Fitting an antibody to a charged and greasy patch

This site poses a problem of mixed chemistry. Arginines and acidic side chains lie among leucines and methionines, on helices and the loops joining them, so a binder has to cover hydrocarbon without leaving buried charges unpaired. The target is succinate dehydrogenase assembly factor 2 from Methylicorpusculum, and the binder is an antibody Fv. Every structure and binding effect here is computed, and nothing has been measured.

Target sequence: MANISQLRWQCRRGTLELDLMLMRYLEACYECASPDEQAWFVELLTLQDNVLMPLLMGEQQAETENLRFIVEKIRSVPPSQSVSP

Starting antibody: VH: EVQLLESGGGLVQPGGSLRLSCAASGFTFSLYGMSWVRQAPGKGLEWVSAITGRLLTTYYADSVKGRFTISRDNSKNTLYLQMNSLRAEDTAVYYCAKIGKFELYWGQGTLVTVSS VL: DIQMTQSPSSLSASVGDRVTITCRASQSIDDELNWYQQKPGKAPKLLIYAASNLKSGVPSRFSGSGSGTDFTLTISSLQPEDFATYYCQQDYRIIPPTFGQGTKVEIK

A model of the two together, with the target as the first chain:
């Protein structure tokens, strides 16, 4: 719970587009993900928005395989999928 | 510094159409999501629609789905709301809003009156 | 959608009174709740974000508390300029943001 609340705060970038992509992954996938995938998501959240935006828009590839994996996972979550906590 | 100026409101008959515009300045328009929020006279705030900056993904309240279309022209820093099949219950002040990290940034609103 | 229920719908109070407005969410929203003030003819103005954080420039007589489903806005000593309608708004689901129905505060 405290960890999830901290992650929710880190997903809020103020750009809506990133916020929605990160939040829907967190709500739909994070708690059921492997510990490795969870760690990669946490690492992704440390990136600045000018780096993160092109990655999540599919305009650039991430430099590490681990970040590439988590970026593709996030991009695969449907925007219209309804998730209730 | 965020400035939002709505226009296009007015009196229209039921079943009619109206297009609202919102001129935006003071921020990089294309990076931010935008929204419309309305307030019927003497009533509370009701979210209407939103659109993302890059992928242009749109979202609608159930009360307006199929009748309203949100759009934007990032080259003109302008947000739009096309309102069709208007009903009396659509009468409201329509606010343009920029979606921020912790809050909405609001314009001054434009009045739409749907009346016979 | 997350429904927000405010209480009371309206109240009358004297200058100097302590005023309390409550807001209940239909599901837990952690601390993701905003309070807005709206004066007649004007757009809403943010007072408090994340349940308890006072926005810069807002007088210290305003305070917020709560987490989960129950939230409170308090005005410790009501001033004449506090005549307004107050709205809570959940920020837990960015889309759609949902608002309470409003609480009208009348100064008497």
């Amino acid at each position: 719970m405290a960890n999830i609340s901290q992650l929710r705060w880190q997903c809020r970038r103020g750009t809506l587009e990133l916020d929605l992509m990160l939040m829907r992954y967190l709500e739909a996938c994070y708690e059921c993900a492997s510990p490795d995938e969870q760690a990669w998501f946490v690492e992704l959240l440390t990136l600045q928005d000018n780096v993160l935006m092109p990655l999540l828009m599919g305009e650039q590839q991430a430099e590490t395989e681990n970040l590439r994996f988590i970026v593709e996972k996030i991009r695969s979550v449907p925007p219209s999928q309804s998730v209730s906590p | 510094e965020v400035q939002l100026l709505e226009s296009g409101g007015g009196l229209v008959q039921p079943g009619g159409s109206l297009r609202l515009s919102c001129a935006a300045s003071g921020f990089t328009f294309s990076l931010y999501g935008m929204s419309w929020v309305r307030q019927a006279p003497g009533k509370g705030l009701e979210w209407v629609s939103a659109i993302t900056g890059r992928l242009l993904t749109t979202y609608y309240a159930d009360s307006v789905k199929g009748r309203f279309t949100i759009s934007r022209d990032n080259s003109k820093n302008t947000l739009y709301l096309q309102m069709n099949s208007l009903r009396a219950e659509d009468t409201a002040v329509y606010y343009c809003a920029k979606i921020g990290k912790f809050e909405l940034y609001w314009g001054q609103g434009t009045l739409v009156t749907v009346s016979s | 959608d997350i429904q927000m229920t405010q209480s009371p719908s309206s109240l009358s109070a004297s200058v100097g009174d302590r005023v309390t407005i409550t807001c209940r969410a239909s599901q837990s929203i952690d601390d993701e709740l905003n309070w807005y003030q709206q004066k007649p003819g004007k757009a809403p103005k943010l007072l408090i974000y994340a349940a308890s954080n006072l926005k810069s420039g807002v007088p210290s007589r305003f305070s917020g508390s709560g987490s989960g489903t129950d939230f409170t806005l308090t005005i410790s000593s009501l001033q004449p300029e506090d005549f307004a309608t107050y709205y809570c708004q959940q920020d837990y689901r960015i889309i759609p943001p949902t608002f309470g129905q409003g609480t009208k505060v009348e100064i008497k």

Antibody residues are marked HC (heavy chain) or LC (light chain) and numbered sequentially along each chain; unmarked residues belong to the target. Each round edits the best design so far and is compared with it.

1. What happens with HC phenylalanine 102 to isoleucine, LC tyrosine 92 to lysine and LC isoleucine 94 to valine? Prediction: affinity hardly moves. HC Ile102 sits more closely against Trp9, but LC Lys92 replaces a backbone hydrogen bond and packing at Arg8 with a nearby like charge. The shorter LC Val94 gives up Arg12, Leu16 and Asp19 and only grazes Leu20. Gains and losses may cancel, and the starting design stays.

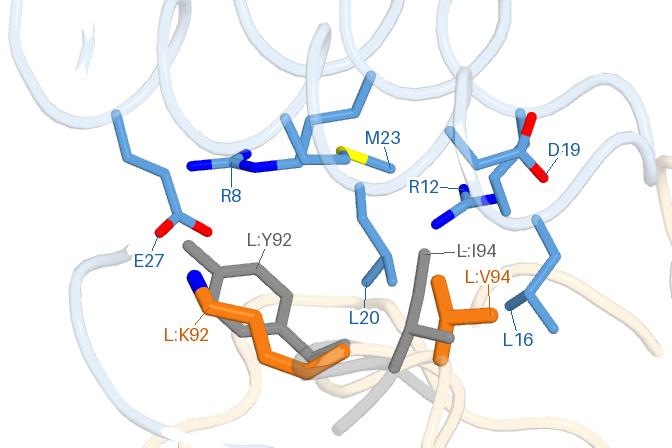
LC isoleucine 94 to valine and tyrosine 92 to lysine near Arg8, Arg12 and Leu20, with old side chains gray, new ones orange and target residues blue. Each close-up shows one of several predicted models, with close polar atoms joined by dashes; only those that persist from model to model count as bonds in the text.

2. How about HC leucine 55 to arginine, isoleucine 99 to serine and lysine 101 to glutamine? Prediction: affinity rises, and all three carry forward. In CDR-H2, HC Arg55 keeps the backbone hydrogen bond to Glu17. In CDR-H3, HC Ser99 touches Gly14 instead of Leu16, and HC Gln101 hydrogen-bonds to the Trp9 backbone while still lying against Arg12. Adding positive charge near Glu17 and removing it beside Arg12 both make sense, though neither is tested alone.

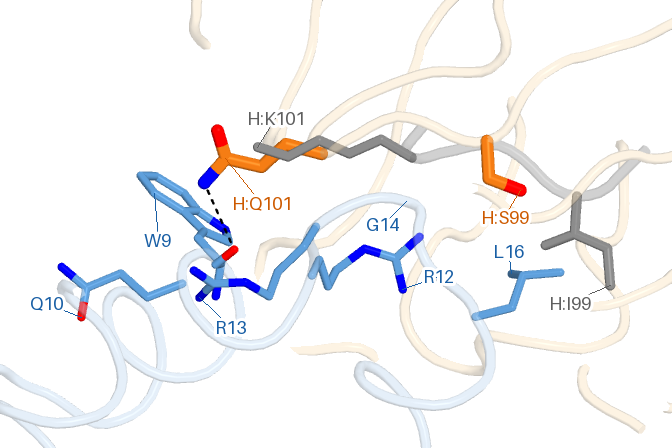
HC lysine 101 to glutamine and isoleucine 99 to serine, with Trp9, Arg12, Gly14 and Leu16.

3. What does HC serine 99 to lysine do? Prediction: the variant underperforms in silico and is dropped. Lysine touches Gly14 as serine does, but finds no acidic partner. An unpaired charge here is probably costly, even though LC Asp30 gains a salt bridge to Arg8.

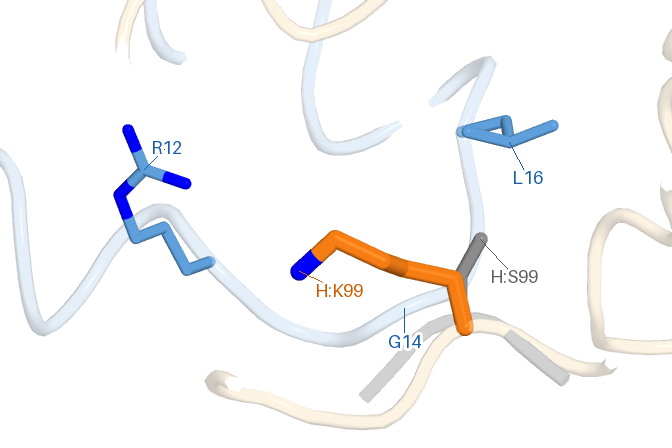
HC serine 99 to lysine, with Arg12, Gly14 and Leu16.

4. And HC glycine 33 to tyrosine, in CDR-H1? Prediction: affinity falls, so glycine stays. The backbone hydrogen bond with Gly14 survives and the ring adds contact with Gly14 and Leu16. However, HC Arg55 loses Met57 and LC Ile94 loses Leu20, suggesting that the bulk shifts the rest of the interface.

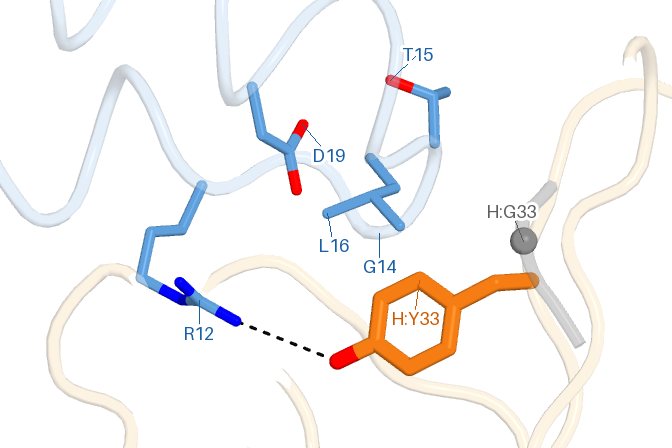
HC glycine 33 to tyrosine, with Gly14, Thr15 and Leu16.

5. What follows from HC arginine 54 to serine, HC arginine 55 to leucine and LC tyrosine 92 to leucine? Prediction: a far poorer binder, which is discarded. No reliable complex emerges, so only the old contacts offer clues. The arginines lie along Met57, HC Arg54 forms a salt bridge with Glu59, and LC Tyr92 rests against Arg8. Losing that bridge may matter, but the blame cannot be divided.

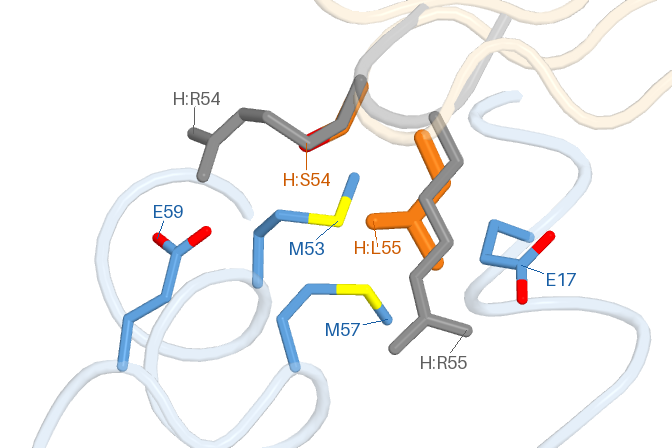
HC arginine 54 to serine and arginine 55 to leucine, with Glu17, Met53, Met57 and Glu59.

6. How does LC isoleucine 94 to leucine fare? Prediction: affinity increases, and the edit is kept. This CDR-L3 side chain still meets Asp19 and Met23 on the target helix but trades Leu20 for Leu16. Meanwhile HC Tyr59 picks up Leu20, and HC Gly33 forms a backbone hydrogen bond with Thr15. The benefit may lie in how the whole interface settles.

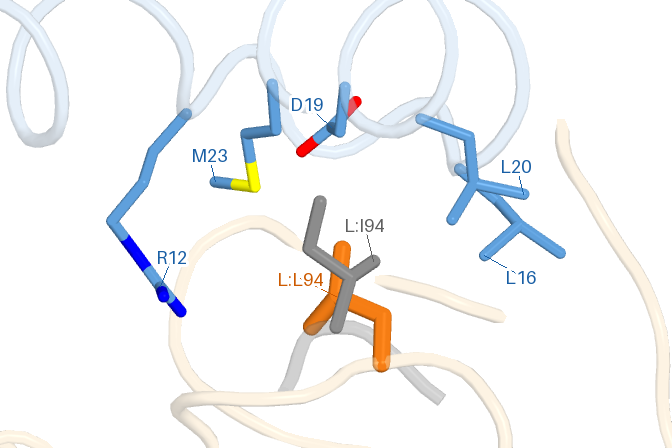
LC isoleucine 94 to leucine, with Leu16, Asp19, Leu20 and Met23.

7. What about HC leucine 31 to aspartate, HC serine 99 to isoleucine and LC leucine 94 to isoleucine? Prediction: affinity decreases, and the set is rejected. HC position 31 stays peripheral. HC Ile99 reaches Leu16, while LC Ile94 gives up Leu16 and Met23 for Arg12. The HC Gly33 bond to Thr15 also disappears, perhaps because isoleucine crowds the target loop.

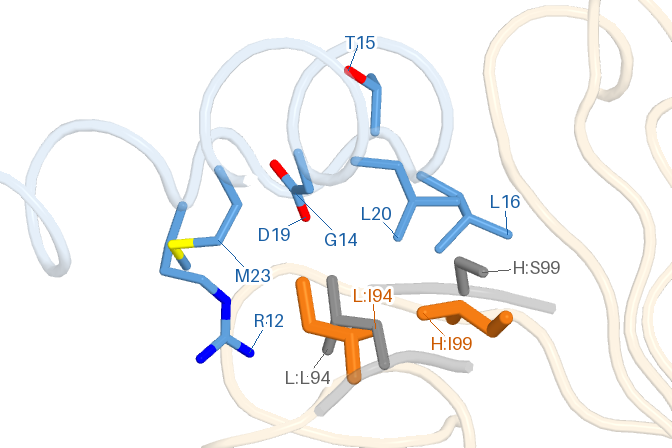
LC leucine 94 to isoleucine and HC serine 99 to isoleucine, with Gly14, Thr15, Leu16 and Met23.

8. What comes of HC tyrosine 32 to phenylalanine, HC threonine 52 to valine and LC leucine 94 to isoleucine? Prediction: affinity falls steeply, with no trustworthy pose, and nothing is kept. Both HC edits remove a hydroxyl. HC Tyr32 simply rests against Gly14 and Thr15, whereas HC Thr52 hydrogen-bonds to Glu17. Valine cannot make that bond, so it is a plausible but unproven culprit.

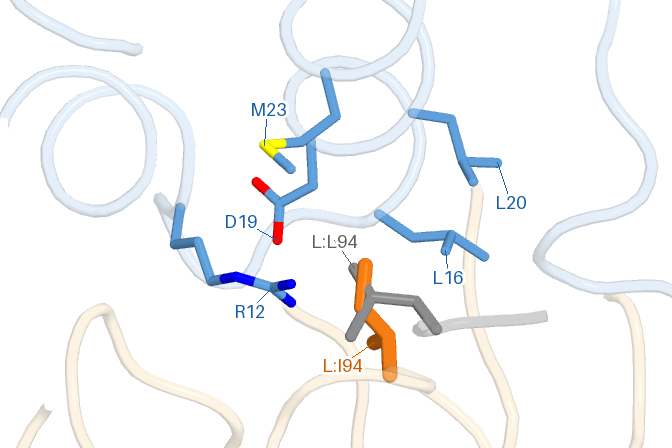
LC leucine 94 to isoleucine, with Leu16, Asp19 and Met23.

9. What is the effect of HC threonine 58 to alanine with LC aspartate 30 to leucine? Prediction: the pair outperforms in silico and joins the best design so far. HC position 58 has no lasting target contact either way, and LC position 30 goes from brushing Ser5 to brushing Arg8. These contacts do not explain the gain.

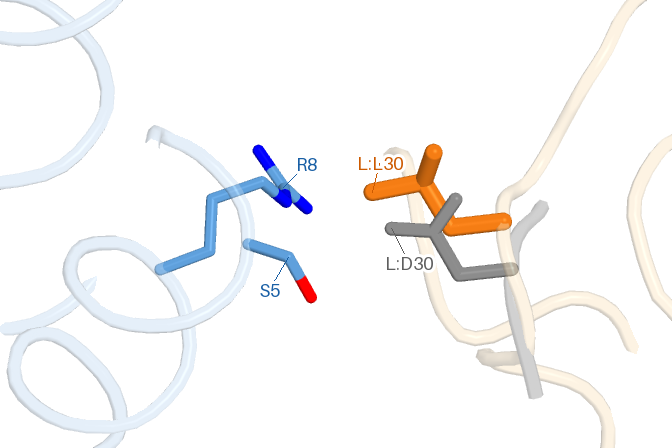
LC aspartate 30 to leucine, with Ser5 and Arg8.

10. How do LC leucine 94 to glutamine and isoleucine 95 to valine perform? Prediction: a large drop in affinity, so both are discarded. LC Gln94 gains a hydrogen bond to Asp19 but loses Leu16, while LC Val95 retains Leu16 and Leu20. HC Tyr59 also slips off Leu20. An exposed hydrogen bond is probably a poor trade for hydrophobic cover, though the smaller valine may contribute.

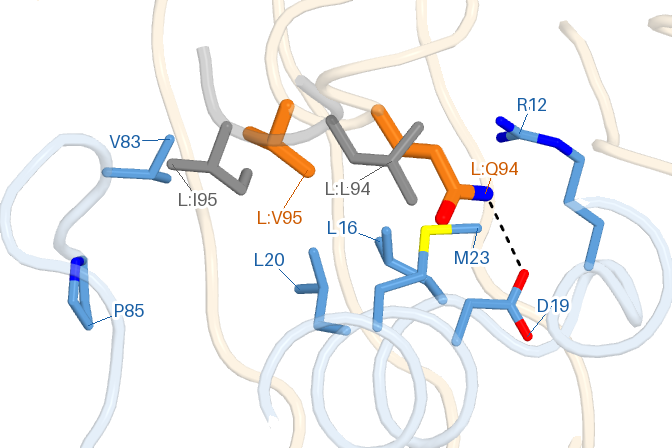
LC leucine 94 to glutamine and isoleucine 95 to valine, with Leu16, Asp19 and Leu20.

11. What does HC leucine 31 to aspartate do alone? Prediction: this is a better binder, and it becomes the best design so far. Both side chains only skim Thr15 and Met53, so direct contacts give no explanation. Elsewhere, HC Thr52 gains Leu16 as LC Ile95 loses it, LC Asp91 settles against Arg12, and LC Leu94 reaches Leu20. The loss in round 7 thus probably came from the accompanying edits.

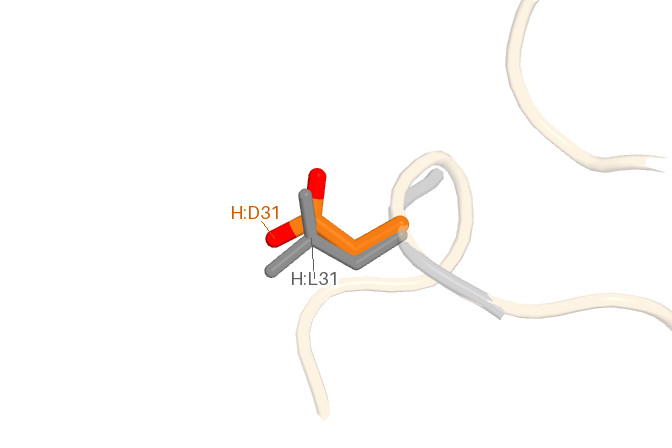
HC leucine 31 to aspartate, with no target residue near enough to draw.

12. What about LC aspartate 91 to glycine? Prediction: affinity holds level, and aspartate stays. The salt bridge and packing with Arg12 vanish, but the backbone hydrogen bond remains. The bridge may earn little more than it costs to strip water from its charges.

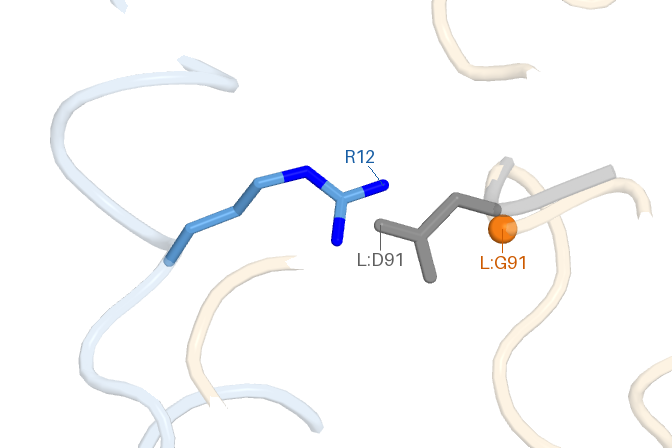
LC aspartate 91 to glycine, with Arg12.

13. What happens with HC threonine 52 to leucine, arginine 54 to alanine and glycine 100 to leucine? Prediction: the design underperforms badly in silico and is set aside. HC Leu52 still touches Leu16 and Glu17 but cannot supply threonine's hydrogen bond. HC Ala54 loses the Glu59 salt bridge, the backbone bond to Glu17 and contact with Met57. HC Leu100 finds no steady partner. As in rounds 5 and 8, the polar contacts of CDR-H2 are the likeliest cause.

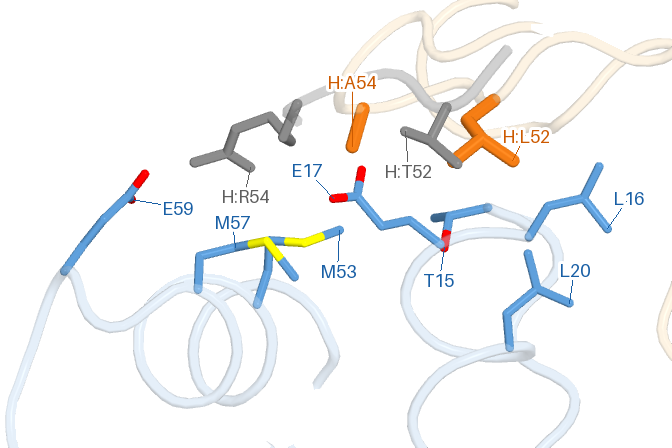
HC threonine 52 to leucine and arginine 54 to alanine, with Leu16, Glu17, Met57 and Glu59.

14. How does HC tyrosine 32 to threonine compare? Prediction: affinity is essentially unchanged, and tyrosine remains. Threonine leaves Gly14 and scarcely reaches Thr15, so the ring seems dispensable. That strengthens the suspicion of HC Val52 in round 8.

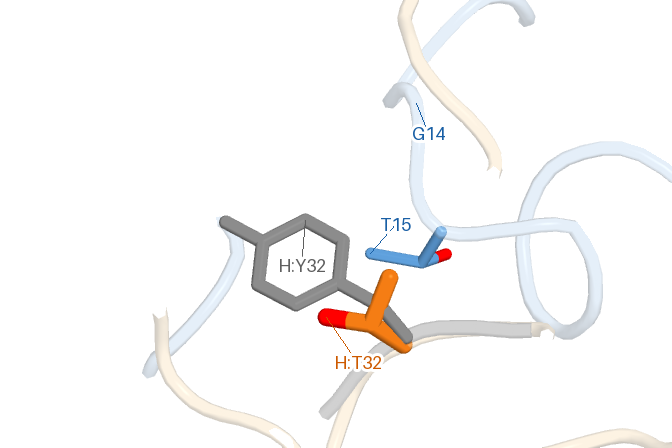
HC tyrosine 32 to threonine, with Gly14 and Thr15.

15. And LC leucine 94 to isoleucine by itself? Prediction: neither a better nor a poorer binder, so leucine stays. Both isomers contact Asp19, Leu20 and Met23. Leucine's advantage in round 6 apparently depends on the surrounding design.

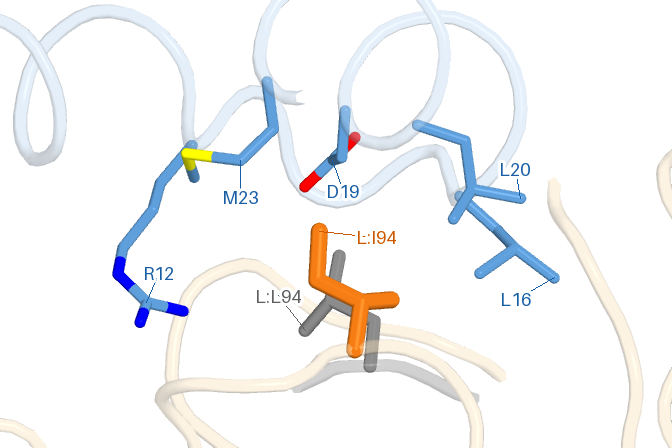
LC leucine 94 to isoleucine, with Asp19, Leu20 and Met23.

16. What results from HC arginine 55 to glycine with LC aspartate 91 to asparagine? Prediction: affinity decreases sharply, and the pair is dropped. Glycine forfeits arginine's salt bridge and backbone bond to Glu17, along with its contacts to Met21 and Met57. LC Asn91 keeps only the backbone bond to Arg12. Because round 12 tolerates a similar loss, the HC edit is the stronger suspect.

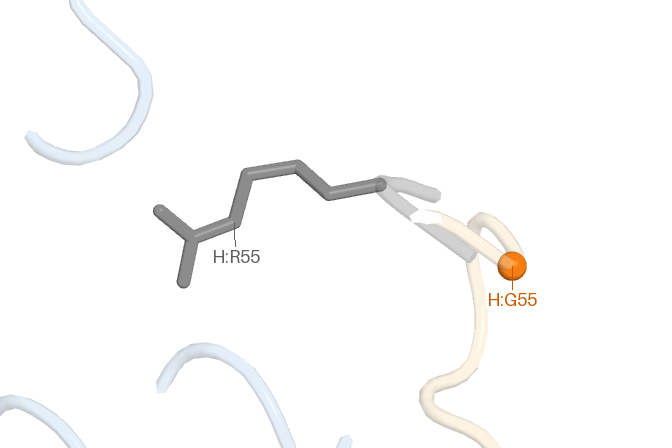
HC arginine 55 to glycine, with the old binder laid onto the new pose and no target residue near enough to draw.

17. What about HC serine 99 to isoleucine, HC glutamine 101 to lysine and LC aspartate 91 to serine? Prediction: affinity falls, and none is retained. HC Ile99 reaches Leu16, and the HC Gly33 bond to Thr15 breaks, as in round 7. HC Lys101 puts positive charge against Arg12 just as LC Ser91 gives up the salt bridge to it. Crowding and repulsion may both contribute.

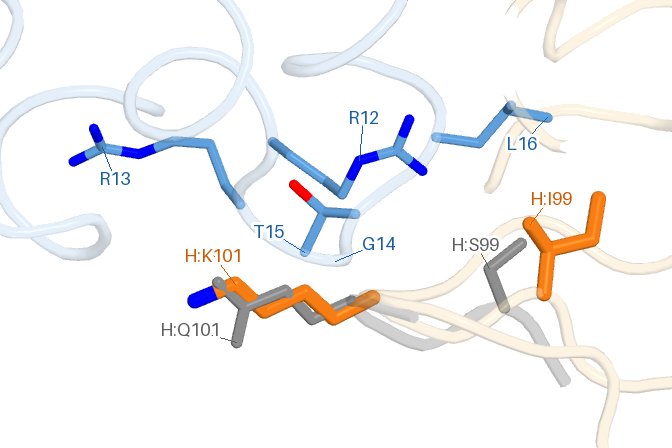
HC glutamine 101 to lysine and serine 99 to isoleucine, with Arg12, Gly14, Thr15 and Leu16.

The overall best is the design from round 11, carrying HC Asp31, Arg55, Ala58, Ser99 and Gln101 with LC Leu30 and Leu94. Its interface is modelled confidently, and its predicted binding is far better than the starting antibody's.

Final antibody: VH: EVQLLESGGGLVQPGGSLRLSCAASGFTFSDYGMSWVRQAPGKGLEWVSAITGRRLTAYYADSVKGRFTISRDNSKNTLYLQMNSLRAEDTAVYYCAKSGQFELYWGQGTLVTVSS VL: DIQMTQSPSSLSASVGDRVTITCRASQSILDELNWYQQKPGKAPKLLIYAASNLKSGVPSRFSGSGSGTDFTLTISSLQPEDFATYYCQQDYRLIPPTFGQGTKVEIK

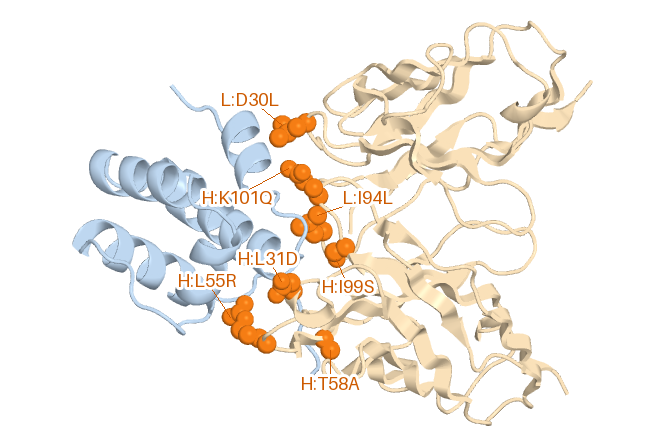
The final complex, with the target pale blue, the binder pale orange and side chains that differ from the start as orange spheres.

The predictions favor a CDR-H2 that serves both the acids and the methionines of this target. HC Thr52 hydrogen-bonds to Glu17, HC Arg55 pairs with Glu17, and HC Arg54 pairs with Glu59, while the arginines' long stems cover Met21, Met53 and Met57. Every design that removes one of these fares far worse in silico, though always alongside other edits.

On the helix bearing Leu20 and Met23, the models favor leucine or isoleucine at LC 94, supported by LC Ile95 and HC Tyr59. Near the Gly14 loop they prefer small residues, HC Gly33 and Ser99, and beside Arg12 the neutral HC Gln101. Aspartate beats leucine at the peripheral HC 31, while the side chains of HC Tyr32 and LC Asp91 appear optional. They argue against bulk at HC 33, lysine at HC 99, and trading hydrophobic cover at LC 94 and 95 for polar or smaller side chains.